Side-chain substitutions in a minibinder against a Uma2 family endonuclease

The starting design is an 89-residue helical minibinder that rests its second and third helices against a loop of its target, a Uma2 family endonuclease from Oscillatoriales. All structures and binding effects described here come from computation, not measurement.

Target sequence: MAGNILKMSAKGTAHTSATRRTSTLLRELLENHAAVYTQDPIALDDSSEPEPDIAVVVIDPFDYAIHHPTPSELYLIIEVADSSLAYDREIKAKAYARSPIADYWVLNVNDRQLHVFREPAENGYQSELILGEDGSISPLQFPTINIAIQEILLPIISN

Starting design: SMLTPAEDREIRAIKKEVKRLHKQLKARHALGLTDGLDEIKQQLMALFRRHLKIFARAPGNPKVQDLHQLFLEAMKVYREVKAIQEAQQ

Computed backbone of the complex, before any changes:
């Protein structure tokens, strides 16, 4: 019986659309300064291989064909949350902070907010900024690139 | 961060070999020759794998960054020669 398959397909259209919009925008803005991968494994020092919704990484000459990105190769992780906000803010944030990942975002598609975690430490991130849809942010490693949060959220559909 | 003496020796050894392979690729590109590409790619991959531990420990070190850039340049030429090879088929 394949009953567990239906439970594992929890990603909705809001999640997948926001992931595509964000990755597309980042690829356009970053061009050849970084690579943007979606839902691909990264290799943390604790031997775990999470698959963040979006990872912004160092350009690899072999397109990561011979190793997964490690913490030293990660500029930014973004998780897109529709029903997983507590898990992304608490469990994942602690794991990424310990790695360390210097810049970690959680895009809350339901509340139309971006949570920005920085200054990683052993017990989690020392900084959390919550931005509404009218705000903007630059990735920590790319301060000249400005991202309007409205551009990575789903448009509000009238009518 | 600084490299240990062993790390510095390894980076220098790797860089020497990557330079040799890069020169071989540039010569092929200039002459329109495409022989031995798979072997050159495999040697570059093996060298890249050797540098990864040092890169992970000292990613901001200037010598490590220079070597990483050299790999990017060598693989760019490889892809150009590979495209010539594929067009000849």
């Amino acid at each position: 019986m394949a009953g567990n398959i239906l439970k594992m397909s929890a990603k909705g259209t809001a999640h997948t659309s926001a992931t595509r919009r964000t990755s597309t925008l980042l690829r356009e803005l970053l061009e050849n300064h970084a690579a943007v991968y979606t839902q691909d494994p990264i290799a943390l020092d604790d031997s775990s291989e999470p698959e963040p919704d979006i990872a912004v990484v160092v350009i690899d000459p072999f397109d990561y064909a011979i190793h997964h990105p490690t913490p030293s190769e990660l500029y930014l992780i973004i998780e897109v949350a529709d029903s997983s906000l507590a898990y992304d803010r608490e469990i994942k944030a602690k794991a990424y902070a310990r790695s360390p990942i210097a810049d970690y975002w959680v895009l809350n598609v339901n509340d139309r907010q971006l949570h920005v975690f920085r200054e990683p430490a052993e017990n989690g991130y020392q900084s959390e900024l919550i931005l509404g849809e009218d705000g903007s942010i630059s990735p920590l490693q790319f301060p000249t690139i400005n991202i309007a949060i409205q551009e990575i959220l789903l448009p509000i559909i009238s009518n | 961060s600084m490299l240990t003496p062993a790390e510095d020796r390894e980076i220098r050894a790797i860089k020497k070999e990557v330079k040799r392979l890069h020169k071989q690729l540039k010569a092929r590109h200039a002459l329109g020759l495409t022989d031995g590409l798979d072997e050159i790619k495999q040697q570059l991959m093996a060298l890249f794998r050797r540098h990864l531990k040092i890169f992970a420990r000292a990613p901001g070190n200037p010598k490590v960054q220079d070597l990483h850039q050299l790999f990017l340049e060598a693989m760019k030429v490889y892809r150009e020669v590979k495209a010539i090879q594929e067009a000849q088929q």

On binder helix 2, F48 lies against target D60, P61, F62, I66 and H67, while M45, R49, L52 and F55 meet target F62, I66, H67 and E73, respectively. Binder P59, in the following loop, touches target S72. On helix 3, H68 hydrogen-bonds to the backbone of target I59, and F71, L72 and M75 gather around target P61. Each candidate is compared with the parent, the best design up to that point.

Should L44E+L72Q be adopted, the target is predicted to be held much more weakly. In the parent, binder L44 grazes target F62 and binder L72 covers target I59 and P61. The candidate has no reliable pose, plausibly because polar side chains suit this nonpolar patch poorly.

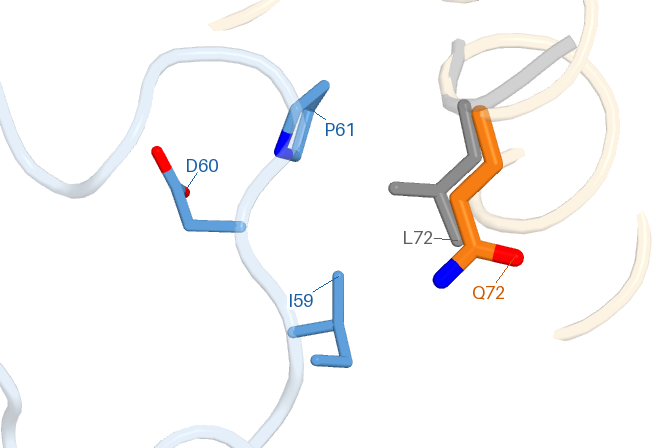
L72Q overlaid on the parent's pose near target I59, D60 and P61, with the old side chain gray, the new one orange and target residues blue. Here and below, any dashes link polar atoms that lie close in one sampled model; the discussion ignores those that don't recur across predictions.

M45I+F48I appears to impair modelled binding severely. Binder M45 loses its flexible reach toward target F62, and F48 loses the ring that spans the loop. Shorter, branched isoleucines may not cover that surface, and no convincing complex emerges.

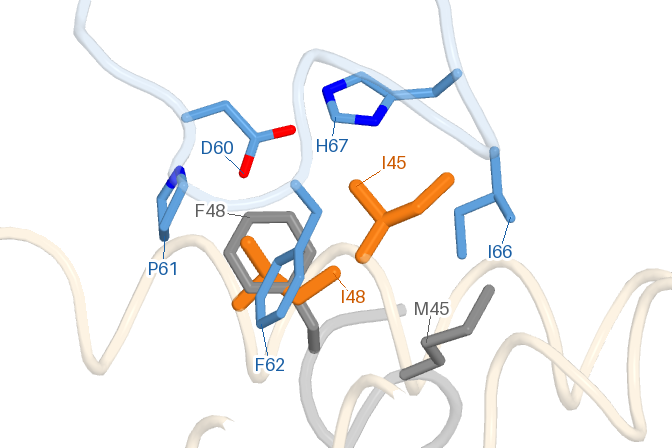
M45I and F48I beside target D60, P61, F62, I66 and H67.

Swap in L44V+L52Q+P59T+M75F and the design ends up a far weaker predicted binder. The parent's contacts with target F62, H67, S72 and P61 are all altered at once. Without a dependable pose, no single substitution can be blamed.

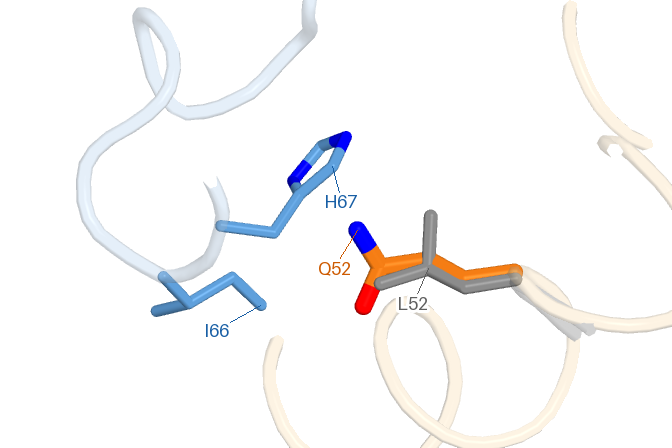
L52Q overlaid on the parent's pose near target I66 and H67.

Should F48G+F55Y be adopted, a much looser hold is expected, and the binder's placement becomes uncertain. Glycine removes the broadest contact of the interface and tends to destabilize helices. This seems a likelier cause than the hydroxyl added at binder position 55, beside target E73.

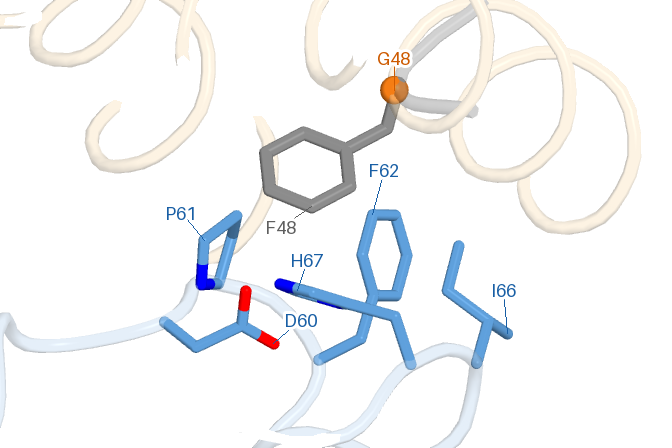
F48G overlaid on the parent's pose near target D60, P61, F62, I66 and H67.

F55Q+A56L+H68F+L72Q appears to reduce predicted affinity sharply, leaving no trustworthy pose. Phenylalanine cannot make binder H68's hydrogen bond to the target I59 backbone, and glutamine replaces the leucine on target I59 and P61. Either could matter, as could the changes facing target E73 and S72.

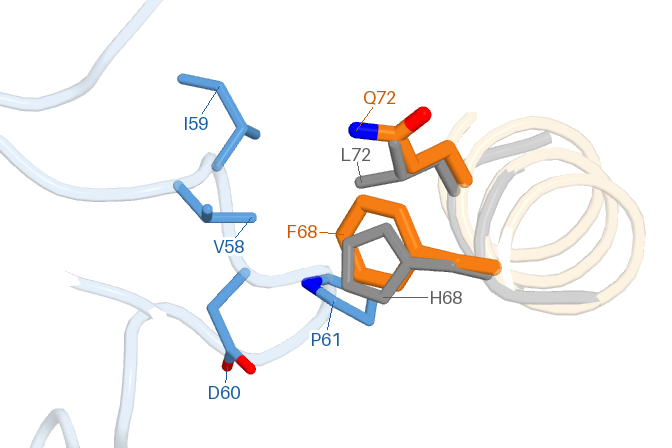
H68F and L72Q overlaid on the parent's pose near target V58, I59, D60 and P61.

Swap in F48L+M75L and computed binding becomes far weaker, with no settled pose. Both original binder residues lie on target P61 and F62, and both replacements remain nonpolar. Hydrophobicity alone therefore seems insufficient, and the flat ring, methionine's reach or both may be needed.

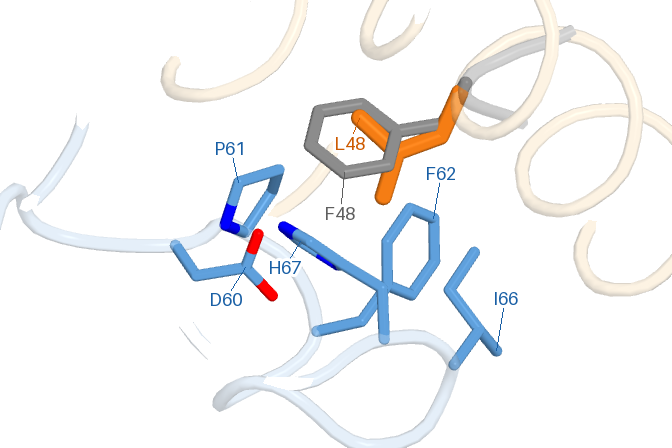
F48L overlaid on the parent's pose near target D60, P61, F62, I66 and H67.

Should M45K+F55Q+H68K+M75I be adopted, the predicted grip weakens greatly. Both binder methionines on target F62 are replaced, along with the histidine bonded to target I59 and the ring beside target E73. The candidate cannot be placed reliably, so their separate effects are unknown.

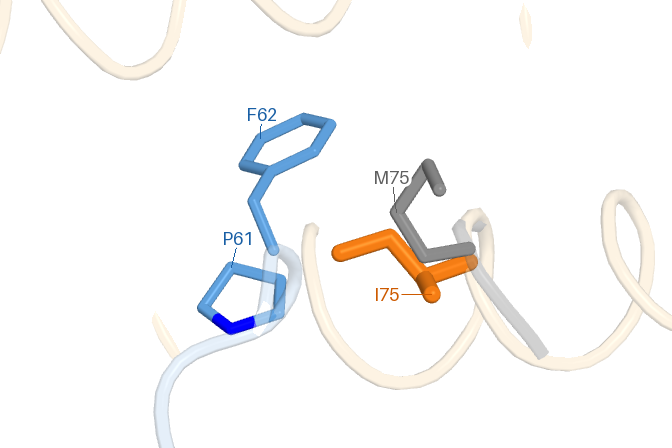
M75I overlaid on the parent's pose near target P61 and F62.

L44F+R49W appears to damage modelled binding badly. Binder L44 only brushes target F62, while R49 lies along target I66. Two bulky rings may crowd this edge of the site, although there is no credible pose to confirm it.

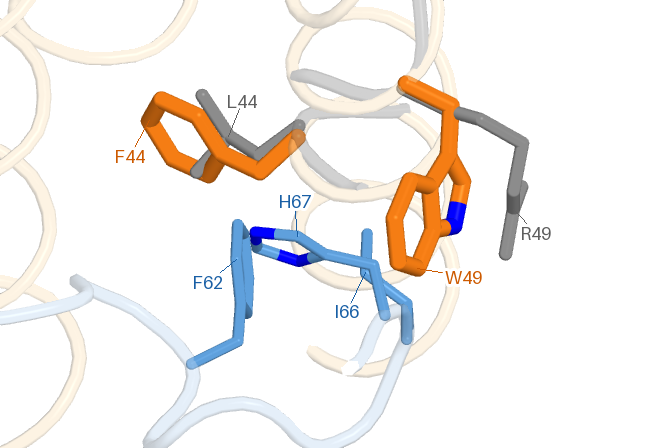
L44F and R49W overlaid on the parent's pose near target F62, I66 and H67.

Swap in F48Y+F55A and the design ends up a stronger predicted binder. Binder Y48 keeps a ring against target D60, P61 and F62 and adds a hydrogen bond to D60, while giving up I66 and H67. Binder A55 loses the contact with target E73. A hydroxyl paired with a carboxylate is a plausible source of the gain, though neither substitution is tested alone. Both carry forward in the new parent.

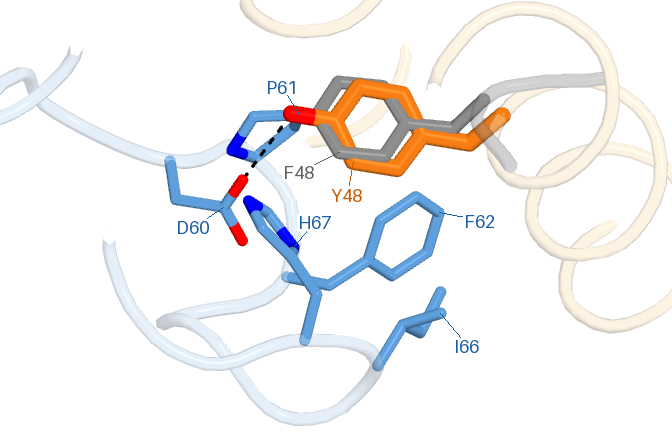
F48Y beside target D60, P61, F62, I66 and H67.

Should L44V+H68R+F71L+L72F be adopted, the target is expected to be held far less tightly. Binder R68 trades the backbone hydrogen bond for salt bridges with target D60 and E73, V44 settles on target F62, and Y48 gains target H67. Binder F72 still covers target I59 and P61, but L71 scarcely reaches P61. Exposed salt bridges may be poor compensation for the lost bond and looser packing on the proline.

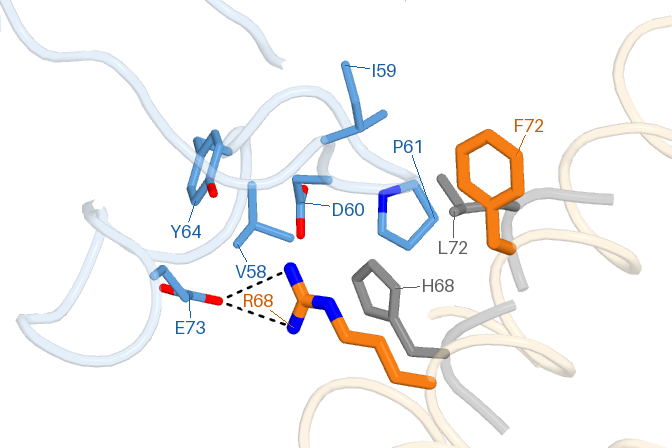
H68R and L72F beside target V58, I59, D60, P61, Y64 and E73.

L44I+R49Q+L52Q+R79K appears to lower predicted affinity. Binder I44 rests more fully on target F62, Q49 keeps target I66, and Q52 hydrogen-bonds to target H67 where leucine packed. At binder position 79, the parent's hydrogen bond to the target P61 backbone gives way to a salt bridge with target D63. These contacts do not clearly explain the decline.

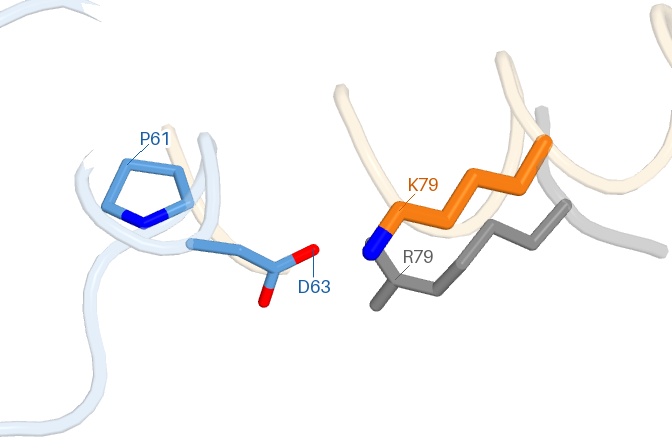
R79K beside target P61 and D63.

Swap in K26L+L52Q+G60K+R79K and modelled binding ends up weaker. Binder positions 26 and 60 make no lasting target contact before or after. Binder Q52 and K79 again pair with target H67 and D63, while binder L72 slips off target I59. Two shared substitutions and that lost contact leave the cause open.

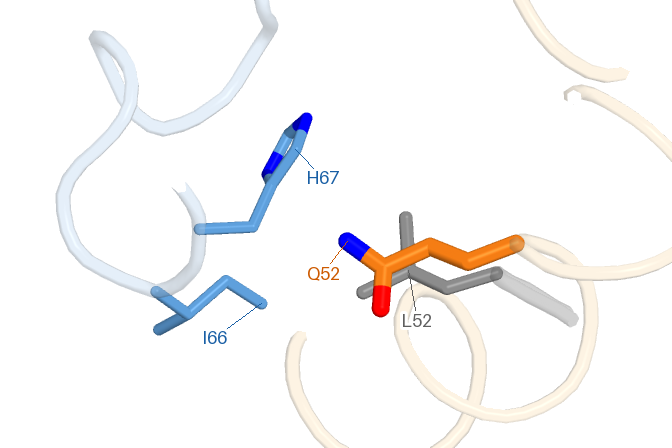
L52Q beside target I66 and H67.

Should L33Q+M45E+H51F+R79K be adopted, the target is predicted to be held more tightly. Binder E45 lies on target F62 and I66 as methionine did, presumably through its methylene groups. Binder K79 bridges to target D63, H68 gains contact with target P61, and positions 33 and 51 stay out of steady contact. R79K is thus compatible with a gain, which casts suspicion on L52Q in the two preceding candidates without proving it. All four substitutions carry forward.

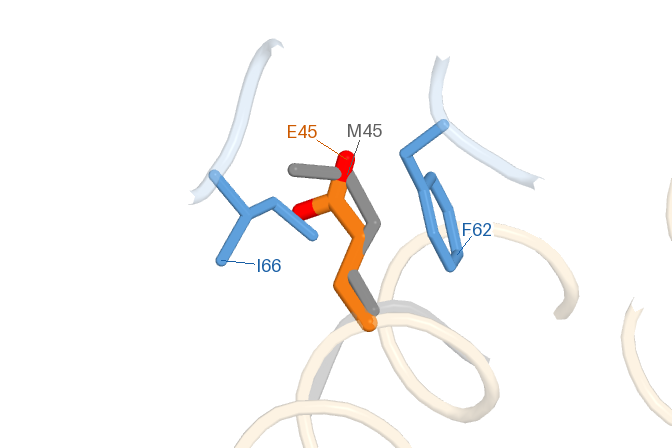
M45E beside target F62 and I66.

Y48S+K79D appears to weaken computed binding drastically, and no reliable pose remains. Serine keeps a hydroxyl at binder position 48 but lacks the ring and the reach toward target D60. Aspartate at binder position 79 would probably repel target D63, which lysine attracted.

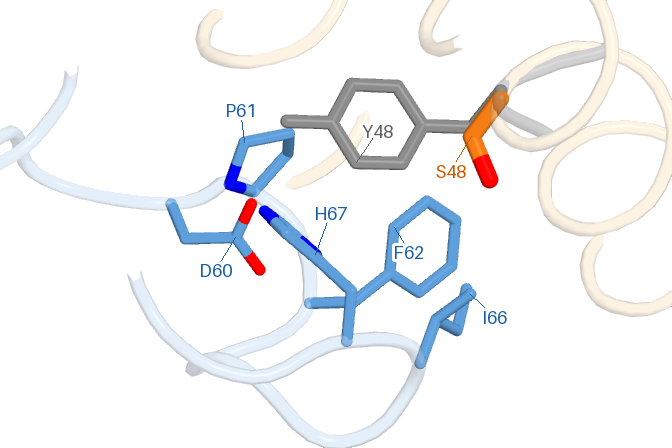
Y48S overlaid on the parent's pose near target D60, P61, F62, I66 and H67.

Swap in L44F+F71H and the design ends up a much weaker predicted binder. Binder F44 only skims target F62, as leucine did, and binder H71 still meets target P61. The contacts do not account for the drop, though a smaller, more polar ring may suit the proline less well.

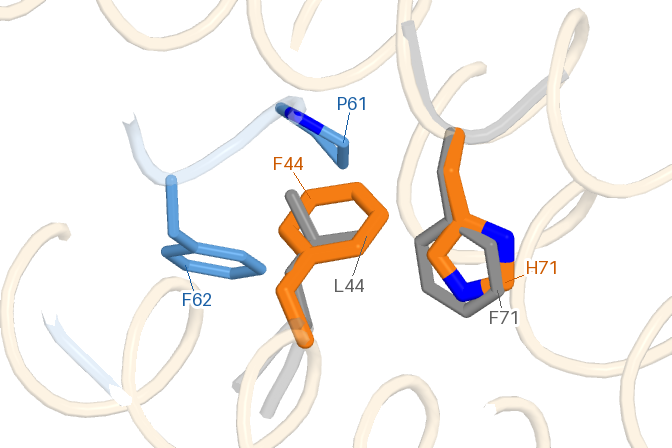
L44F and F71H beside target P61 and F62.

The best design overall carries L33Q+M45E+F48Y+H51F+F55A+R79K. It is predicted to bind far better than the starting design, and its interface is modelled with confidence.

Final design: SMLTPAEDREIRAIKKEVKRLHKQLKARHALGQTDGLDEIKQQLEALYRRFLKIAARAPGNPKVQDLHQLFLEAMKVYKEVKAIQEAQQ

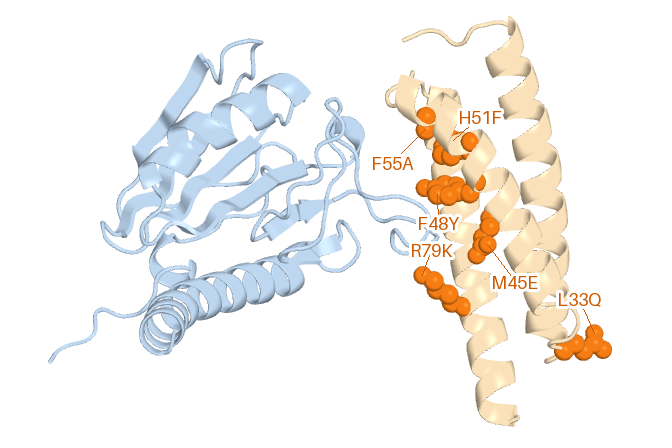
The final complex, with the target pale blue, the binder pale orange and side chains that differ from the start as orange spheres.

The predictions favor a binder that encloses target P61 and F62 in nonpolar side chains and places polar partners at the rim. Binder position 48 calls for an aromatic ring, preferably a tyrosine that can reach target D60. On helix 3, the favored set is F71, L72 and M75 around the proline, H68 bonded to the target I59 backbone, and a positive residue at 79 facing target D63. Binder R49, L52 and P59 cover target I66, H67 and S72, while position 45 tolerates methionine or glutamate and position 55 needs no large side chain.

The predictions disfavor nonaromatic residues at binder position 48, glutamine at 52 or 72, a negative charge at 79, and replacing L44, H68, F71 or M75. Every candidate combines several substitutions, so these preferences are inferred from groups of changes.